# Notebook: an antibody Fv against a DUF4333 domain-containing protein

The surface under the binder is a mixed one: a stretch of helix lies beside several strands, with loops at the edges, and greasy patches sit among acidic and basic side chains. It belongs to a DUF4333 domain-containing protein from Corynebacterium. The binder is an antibody Fv, a heavy and a light variable domain. Every structure and binding outcome here comes from a model; none has been measured.

Target sequence: MRRRLMPAVLAGTLLVSGLSGCSLFGSSVSQDEVEDIISDKVGEAEDVRCKGDLEGEEDAKQTCAIQREDGDWLEFDIVVTKVDGDTVEFEPEDEQTPLDGEPDY

Starting design: VH: QVQLVQSGAEVKKPGASVKVSCKASGYTLLFYAIHWVRQAPGQGLEWMGWIGMFKGKTNYTQMFQGRVTMTRDTSISTAYMEVSRLRSDDTAVYYCARQPLPGFGHNRLDVWGKGTTVTVSS VL: QSALTQPPSASGSPGQSVTISCTGTSSDIGDYDYISWYQQHPGKAPKLMIYEASKRASGVPDRFSGSKSGNTASLTVSGLQAEDEADYYCSSFPDDYTLVFGGGTKLTVL

Co-folded model of the target and the binder:
């Protein structure tokens, strides 16, 4: 199921440093929304935690961790693969790192 | 290197069952669905269904509903597909292929197993 | 039965361009870019060539290109080479839960 990008609740513009000074990019997907999307897509995970928001820009990355049914945690990155208007598509990268307990974020 | 390794060829009699395995080599399939696609000799590709690797949710095409069972074991990154009550027209190569989980916005089968030949003859 | 229609065959000489069509409904093709193309050589597994209608999969040469217009997707193979001789399948996800394949097109390099 594809989910549409919902604009950030705040009517502000995120400041992201660019190659030629400060520039403003489009909407981001909040940390809570990213966590909910990941949990929904894997079939209701026990817990998902991400380090922060996901920028609504192609190739933007975020680090997250997911709790498996046995209680173990895996850390992984997600990457934005498509931005189409108010829709942001992202996918997990192939590599996952087992964590020794809960993530510290 | 990302690979899906399938179990070896099977020869079965009508009425039997067959179970084919599909294992990720050197990585986990946690965030993927595994699709099963078969191809009878000289024929095109026929989609059978998929299983989500994290929670084991399945979706089968109507033709195989009631005859196919897809399962997985996440601890060994392996998906399984079982067809019961085999008929001679189930003779085919059975492929597994992976997709990023539905709803991550990537609707493609990017890695395929090499196929498992299942021959059903009396 | 396939919901996506492909010509059963296509052909071209080395160095020429060949276009293979894939026609469906608006839910199959027209409304979304969920179209993929797979190449299959005899005795081998299918290989993803194009996804999202026009994106090349990793390692696929730029002489393979995809497009769509209305309810028809197209795969174009330019600079045709002998190893391009294979079967080609389009596919779509008419919804998030189902996959359909076209009937396949046998591409012959003359």
């Amino acid at each position: 199921m594809r989910r549409r990008l919902m604009p950030a609740v705040l009517a502000g513009t995120l400041l992201v440093s660019g190659l030629s000074g400060c520039s403003l990019f489009g909407s981001s997907v909040s940390q809570d929304e990213v966590e909910d999307i990941i949990s929904d897509k894997v079939g209701e995970a026990e817990d998902v935690r991400c380090k922060g928001d996901l920028e609504g820009e192609e190739d933007a990355k975020q680090t997250c961790a997911i709790q498996r049914e046995d209680g173990d945690w895996l850390e992984f990155d997600i990457v934005v693969t498509k931005v189409d208007g108010d829709t942001v598509e992202f996918e997990p990268e192939d590599e996952q790192t087992p964590l020794d307990g809960e993530p510290d974020y | 290197q990302v690979q899906l390794v399938q179990s070896g060829a099977e020869v079965k009699k009508p009425g039997a069952s067959v179970k084919v395995s599909c294992k990720a080599s050197g990585y986990t399939l946690l965030f993927y669905a595994i699709h099963w696609v078969r191809q009878a000799p000289g024929q095109g590709l026929e989609w059978m269904g998929w299983i989500g690797m994290f929670k084991g949710k399945t979706n089968y095409t109507q033709m195989f509903q009631g005859r196919v069972t897809m399962t997985r074991d996440t601890s060994i990154s392996t998906a399984y597909m079982e067809v019961s009550r085999l008929r001679s027209d189930d003779t085919a190569v059975y492929y597994c292929a992976r997709q990023p989980l539905p709803g991550f916005g990537h609707n493609r089968l990017d890695v395929w197993g090499k196929g498992t030949t299942v021959t059903v003859s009396s | 039965q396939s919901a996506l229609t492909q010509p059963p065959s296509a052909s071209g000489s080395p160095g020429q361009s060949v276009t293979i069509s894939c026609t469906g409904t608006s839910s199959d093709i027209g409304d979304y870019d969920y179209i993929s193309w797979y190449q299959q050589h005899p005795g081998k597994a299918p290989k993803l060539m194009i996804y999202e209608a026009s994106k090349r999969a990793s390692g696929v040469p730029d002489r393979f290109s995809g497009s769509k217009s209305g309810n028809t997707a197209s795969l174009t193979v330019s600079g045709l080479q002998a190893e391009d001789e294979a079967d080609y399948y389009c596919s779509s996800f008419p919804d998030d839960y189902t996959l359909v394949f076209g009937g396949g097109t046998k591409l012959t390099v003359l």

Residues are numbered sequentially along each chain shown. In the starting design, the heavy chain does most of the work. F31 in CDR-H1 packs on the target's V42, I66, F76, P92 and Q96, while F54 in CDR-H2 packs on V42, A45 and I66. Beside it, heavy K55 forms a salt bridge with the target's E69. In CDR-H3, F104 packs on I38, K41 and P92, and R98 and R108 form salt bridges with D94 and E91. The light chain mostly meets the first residues of the target. This design is the current lead.

## Light Y34A

Introducing light Y34A, in CDR-L1, is predicted to leave binding to the target about the same, so the current lead stays. Light Y34 packs on the target's R2; A34 has no steady contact. The tyrosine's contact with this arginine is probably dispensable.

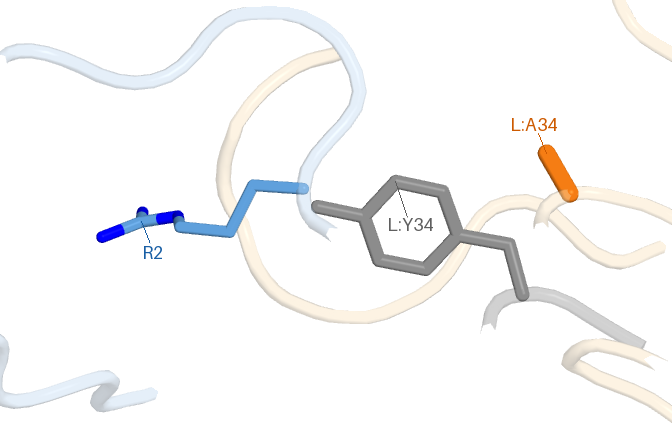
Close-up of light Y34A, with the old side chain in gray, the new one in orange and the target's R2 in blue. Only one of the repeated predictions is pictured each time, with dashes for its possible hydrogen bonds; a bond that most other predictions lack is treated as absent in the text.

## Heavy T28H

For this binder, heavy T28H, in CDR-H1, is predicted to help binding, and the candidate becomes the current lead. T28 packs on the target's Q96; H28 only grazes Q96 and P98. The pose shifts, and heavy F54 now also packs on the target's R68. That extra contact may contribute, since the change at position 28 itself looks small.

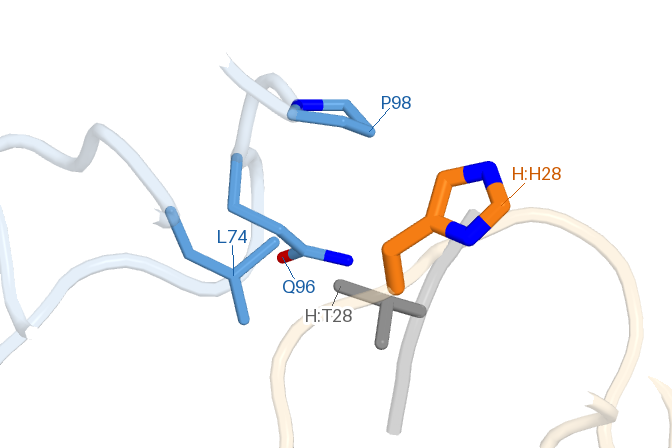
Close-up of heavy T28H with the target's L74, Q96 and P98.

## Heavy P102I

Next to the current lead, the heavy P102I variant is predicted to bind the target better, and it takes over as lead. P102, in CDR-H3, only brushes the target's K41, whereas I102 packs on I38, K41, F90 and P92. A larger greasy side chain plausibly suits this largely greasy patch. Nearby, heavy F104 trades its packing on K41 and P92 for E89, and heavy K55 gains packing on E69.

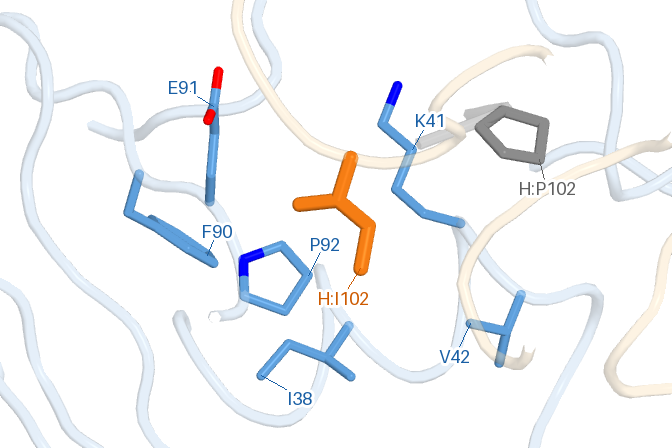
Close-up of heavy P102I, the old binder laid onto the new pose, with the target's I38, K41, V42, F90, E91 and P92.

## Heavy F31A

Introducing heavy F31A, in CDR-H1, is predicted to lower binding to the target by a large margin, so the current lead stays. F31 packs on the target's V42, I66, F76 and P92. With A31 the model settles on no reliable placement, so there are no new contacts to read. Alanine is probably too small to replace the ring's greasy surface.

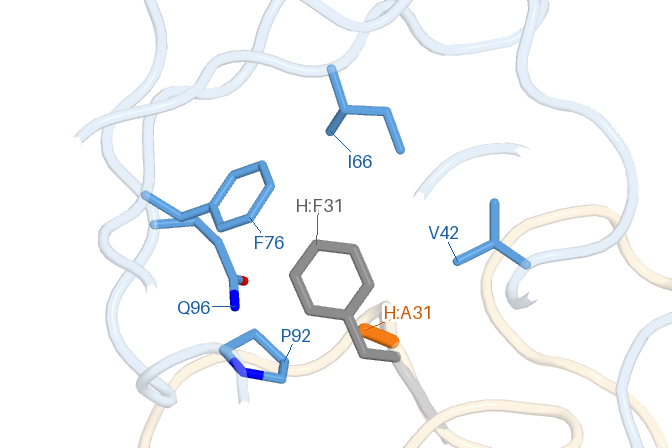
Close-up of heavy F31A, the variant laid onto the earlier design's pose, with the target's V42, I66, F76, P92 and Q96.

## Heavy F104Y

For this binder, heavy F104Y, in CDR-H3, is predicted to be roughly binding-neutral, and the current lead stays. F104 packs on the target's E89; Y104 keeps that contact and adds K82. Elsewhere, light D96 loses its salt bridge with the target's R4. Tyrosine retains an aromatic ring, which may be why the swap is tolerated.

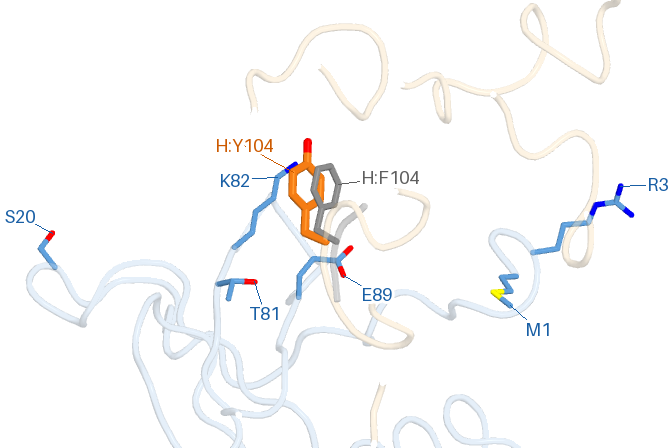
Close-up of heavy F104Y with the target's M1, R3, S20, T81, K82 and E89.

## Heavy W50G

Next to the current lead, the heavy W50G variant is predicted to bind the target about equally well, so the lead is unchanged. Neither W50, in CDR-H2, nor G50 has a steady target contact, which fits the small effect. The pose does shift, and the salt bridge between light D96 and the target's R4 is lost.

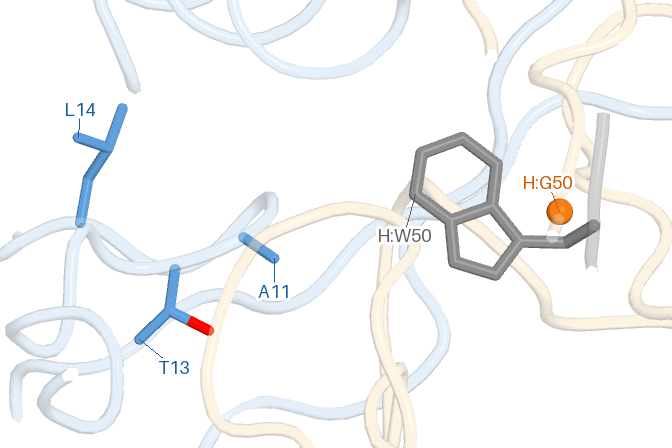
Close-up of heavy W50G with the target's A11, T13 and L14.

## Heavy H28Y + heavy L101W

Introducing heavy H28Y, in CDR-H1, together with heavy L101W, in CDR-H3, is predicted to lower binding to the target greatly; the current lead stays. H28 packs on the target's Q96, while Y28 hydrogen-bonds to it through its own backbone. L101 barely reaches K41 and V42, yet W101 packs on I38, K41, E91 and P92 and hydrogen-bonds to the backbone of F90. Against these gains, heavy K55 loses its salt bridge with E46 and its packing on E69, and F54 lets go of R68. The contacts don't settle the cause, and the pair can't be separated here.

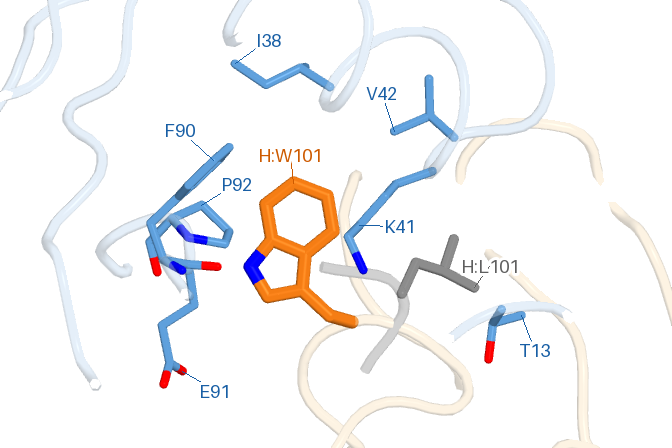
Close-up of heavy L101W with the target's T13, I38, K41, V42, F90, E91 and P92.

## Heavy L101A + light Y34S

For this binder, heavy L101A, in CDR-H3, with light Y34S, in CDR-L1, is predicted to hinder binding strongly, so the current lead stays. L101 touches the target's K41 and V42 only lightly, and light Y34 packs on R4; neither replacement keeps a steady contact. Heavy K55 also loses its salt bridge with E46, and light D96 loses its own with R4. The lost contacts may matter, but this candidate can't assign the drop to either mutation.

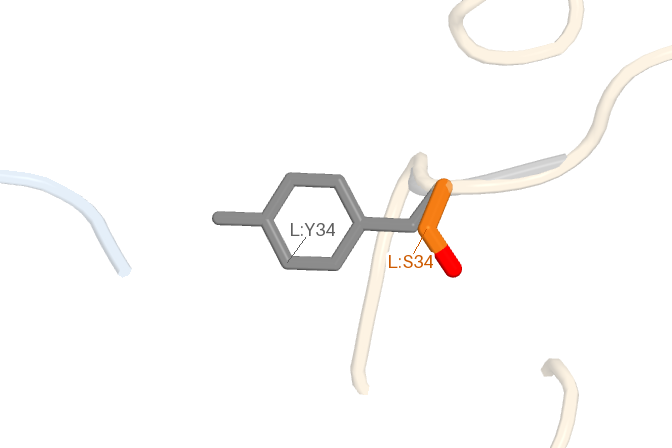
Close-up of light Y34S, the old binder laid onto the new pose, with no target residue close enough to be drawn.

## Heavy L101M + light Y97H

Next to the current lead, the variant carrying heavy L101M, in CDR-H3, and light Y97H, in CDR-L3, is predicted to bind the target far worse. The lead is kept. M101 still grazes the target's K41 but no longer V42, and light position 97 has no steady contact before or after. Such small differences don't explain so large a fall.

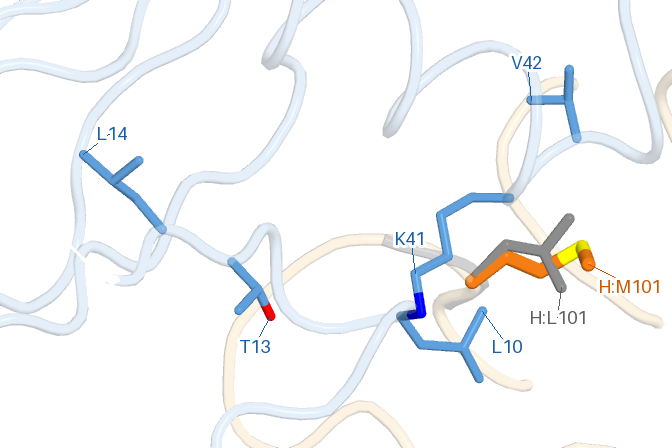
Close-up of heavy L101M with the target's L10, T13, L14, K41 and V42.

## Heavy L101Y

Introducing heavy L101Y, in CDR-H3, is predicted to lower binding to the target greatly, and the current lead stays. This time the position is changed alone. Y101 packs on the target's V42, more firmly than L101 did, and heavy T74 gains a hydrogen bond to R68. Heavy K55 loses its salt bridge with E46. The contacts give no clear reason for the drop; leucine may matter for something other than direct contact.

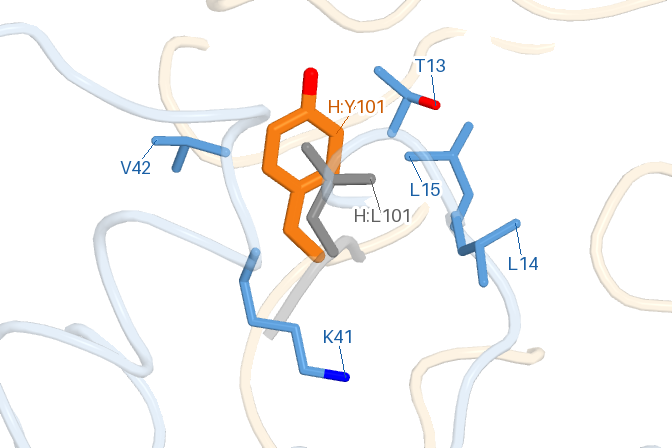
Close-up of heavy L101Y with the target's T13, L14, L15, K41 and V42.

## Heavy H28T + light Y32D

For this binder, heavy H28T, in CDR-H1, with light Y32D, in CDR-L1, is predicted to be about binding-neutral; the current lead stays. H28 packs on the target's Q96, and T28 both packs on it and hydrogen-bonds to it. Light Y32 packs on R4, while D32 only skims R3. Salt bridges from heavy K55 to E46 and from light D96 to R4 disappear, with little predicted cost overall.

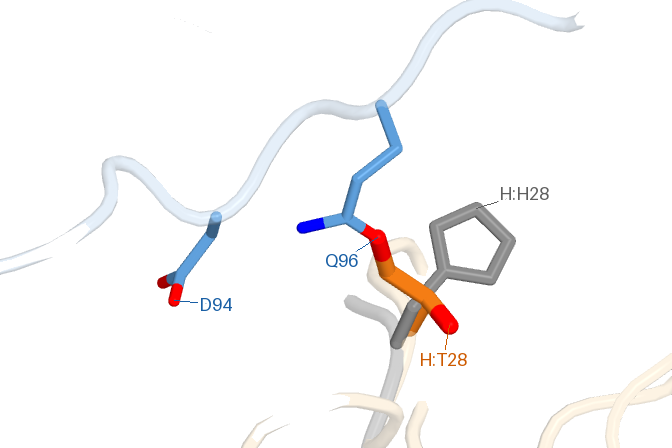
Close-up of heavy H28T with the target's D94 and Q96.

## Light D95L

Next to the current lead, the light D95L variant is predicted to bind the target far worse, so the lead is unchanged. D95, in CDR-L3, lies near the target's R4 with only a slight contact. L95 leaves the model without a dependable pose. Leucine removes a negative charge close to a positive one, which may contribute.

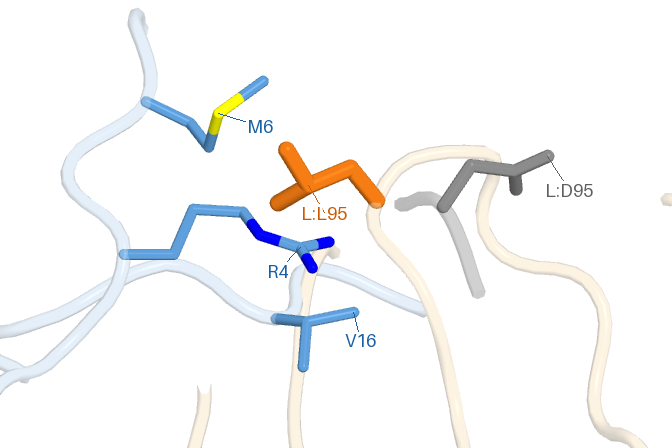
Close-up of light D95L, the variant laid onto the earlier design's pose, with the target's R4, M6 and V16.

## Heavy F54P + heavy L101Q

Introducing heavy F54P, in CDR-H2, with heavy L101Q, in CDR-H3, is predicted to lower binding to the target greatly. The current lead stays. F54 packs on the target's V42, A45, I66 and R68; L101 only grazes K41 and V42. The model finds no trustworthy placement for the double mutant. Losing the phenylalanine's broad greasy contact is a likely factor, but the pair leaves the shares unknown.

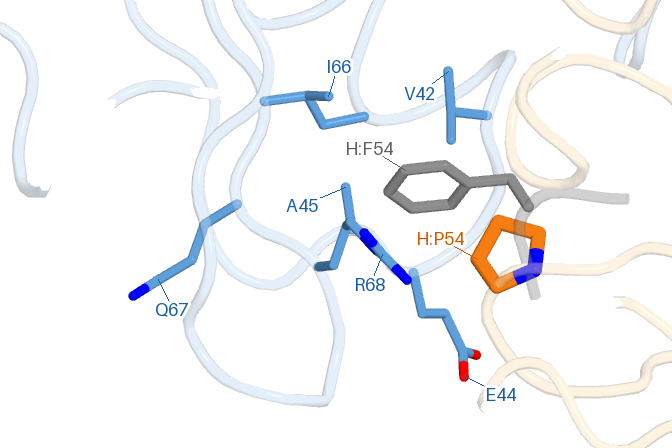
Close-up of heavy F54P with the target's V42, E44, A45, I66, Q67 and R68.

## Heavy L109R + light Y34S

For this binder, heavy L109R, in CDR-H3, with light Y34S, in CDR-L1, is predicted to help binding, and the pair becomes the current lead. Neither L109 nor R109 holds a steady target contact. Light Y34 packs on the target's R4, and S34 does not. After a shift in pose, heavy R108 forms a salt bridge with the target's E91, while light D96 loses one with R4. The new pairing of opposite charges may help, but neither mutation can be credited alone.

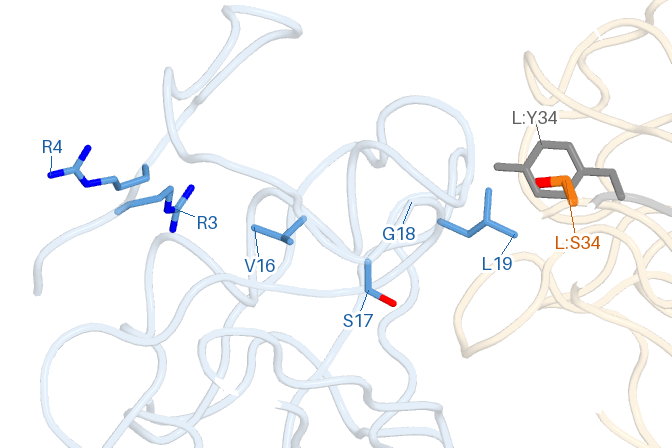
Close-up of light Y34S with the target's R3, R4, V16, S17, G18 and L19.

## Heavy F54R

Next to the current lead, the heavy F54R variant is predicted to bind the target far worse, and the lead stays. F54, in CDR-H2, packs on the target's V42, A45, I66 and R68. With R54, no reliable pose emerges. A charged side chain is probably a poor substitute for a greasy ring over V42 and I66, and it brings another positive charge towards R68.

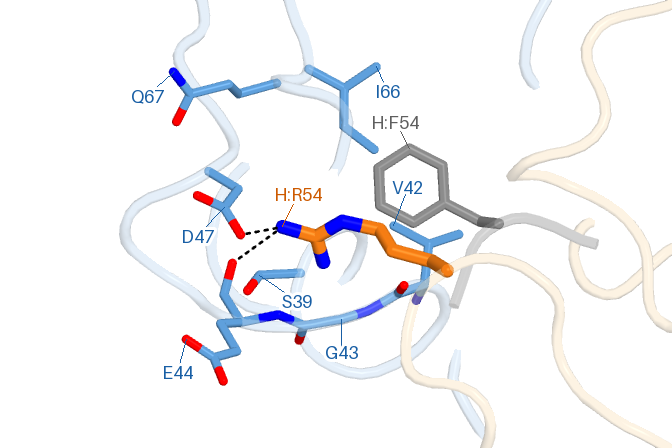
Close-up of heavy F54R with the target's S39, V42, G43, E44, D47, I66 and Q67.

## Heavy P100L

Introducing heavy P100L, in CDR-H3, is predicted to raise binding to the target, and the candidate becomes the current lead. P100 has no steady contact, whereas L100 packs on the target's E91 and P92. Heavy H28 now hydrogen-bonds to D94 through both its backbone and its side chain, though heavy F31 gives up Q96. The added greasy contact with P92 and the new bonds to D94 plausibly work together.

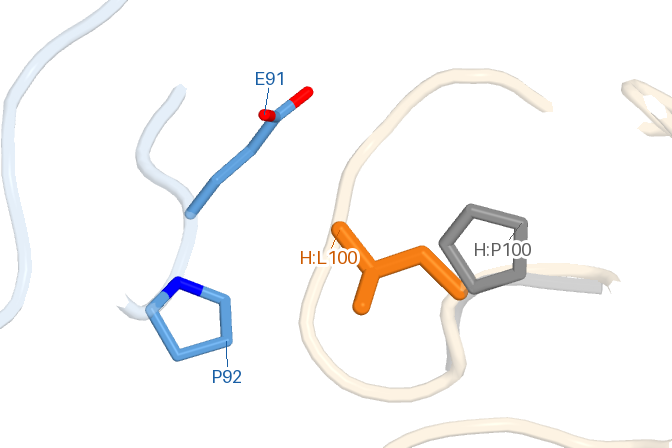
Close-up of heavy P100L with the target's E91 and P92.

## Heavy H28T

For this binder, heavy H28T, in CDR-H1, is now predicted to hinder binding, so the current lead stays. H28 hydrogen-bonds to the target's D94 and packs on Q96; T28 keeps only a hydrogen bond to Q96. Heavy L30 and F31 gain packing on Q96, and heavy K55 gains a salt bridge with E46, but these don't appear to compensate. The lost bonds to D94 are the likely reason.

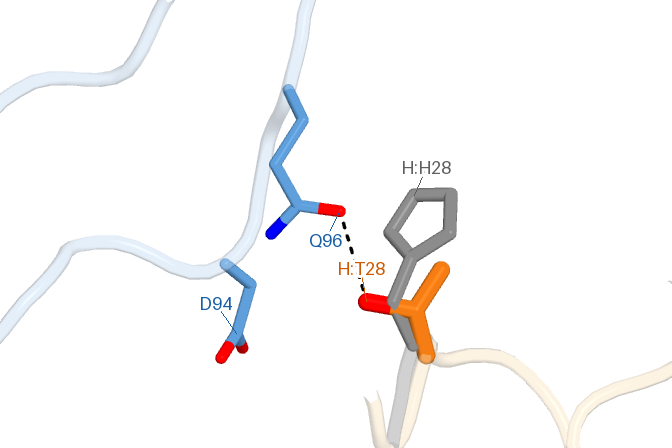
Close-up of heavy H28T with the target's D94 and Q96.

## Heavy L30Y + heavy F104H

Next to the current lead, the variant with heavy L30Y, in CDR-H1, and heavy F104H, in CDR-H3, is predicted to bind the target worse. The lead stays. L30 grazes the target's L74 and Q96; Y30 packs on both and hydrogen-bonds to R68. F104 packs on K41, E89 and F90, while H104 keeps only E89, adding a hydrogen bond to it. Heavy H28 also loses its bonds to D94, a plausible part of the cost, but the two mutations can't be told apart.

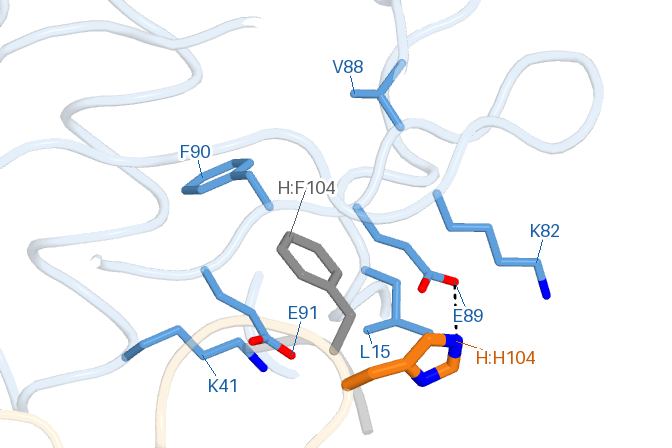
Close-up of heavy F104H with the target's L15, K41, K82, V88, E89, F90 and E91.

## The final lead

The overall best is the P100L candidate, which carries heavy T28H, P100L, P102I and L109R with light Y34S. It is predicted to bind far better than the starting design.

Final design: VH: QVQLVQSGAEVKKPGASVKVSCKASGYHLLFYAIHWVRQAPGQGLEWMGWIGMFKGKTNYTQMFQGRVTMTRDTSISTAYMEVSRLRSDDTAVYYCARQLLIGFGHNRRDVWGKGTTVTVSS VL: QSALTQPPSASGSPGQSVTISCTGTSSDIGDYDSISWYQQHPGKAPKLMIYEASKRASGVPDRFSGSKSGNTASLTVSGLQAEDEADYYCSSFPDDYTLVFGGGTKLTVL

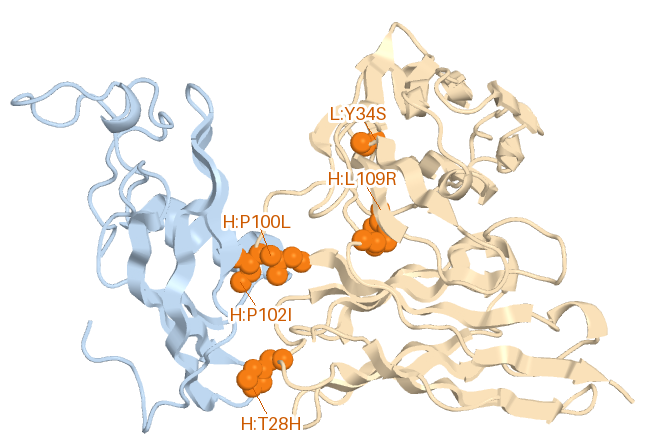
The whole final complex, with the target in pale blue, the binder in pale orange and the side chains that differ from the start as orange spheres.

## What this target wants from a binder

The predictions favor a heavy chain that sets greasy side chains on the target's greasy patch and places charges opposite its acidic rim. Large aromatic rings at heavy 31 and 54 carry the center, over V42, I66, F76 and P92. Alanine at 31 and arginine at 54 each cost a great deal, and proline at 54 did too, though alongside another mutation.

In CDR-H3, greasy side chains at 100 and 102 suit the surface around I38, F90 and P92. Position 104 accepts phenylalanine or tyrosine; histidine is doubtful, having been tried only with L30Y. Leucine at 101 is best left alone: every candidate that replaced it fell far behind. Only L101Y isolates the effect, and the contacts don't explain it.

Histidine at heavy 28 is worth keeping when it reaches D94; before that contact formed, threonine in its place, paired with light Y32D, made little difference. Positive side chains at heavy 55 and 108 face E69 and E91, and light K55 faces E89. These pairings make chemical sense, but no mutation tested them directly.

Elsewhere the light chain looks more forgiving, with position 34 tolerating the loss of its tyrosine. Light D95 is the exception, and replacing it with leucine near the target's arginines is best avoided.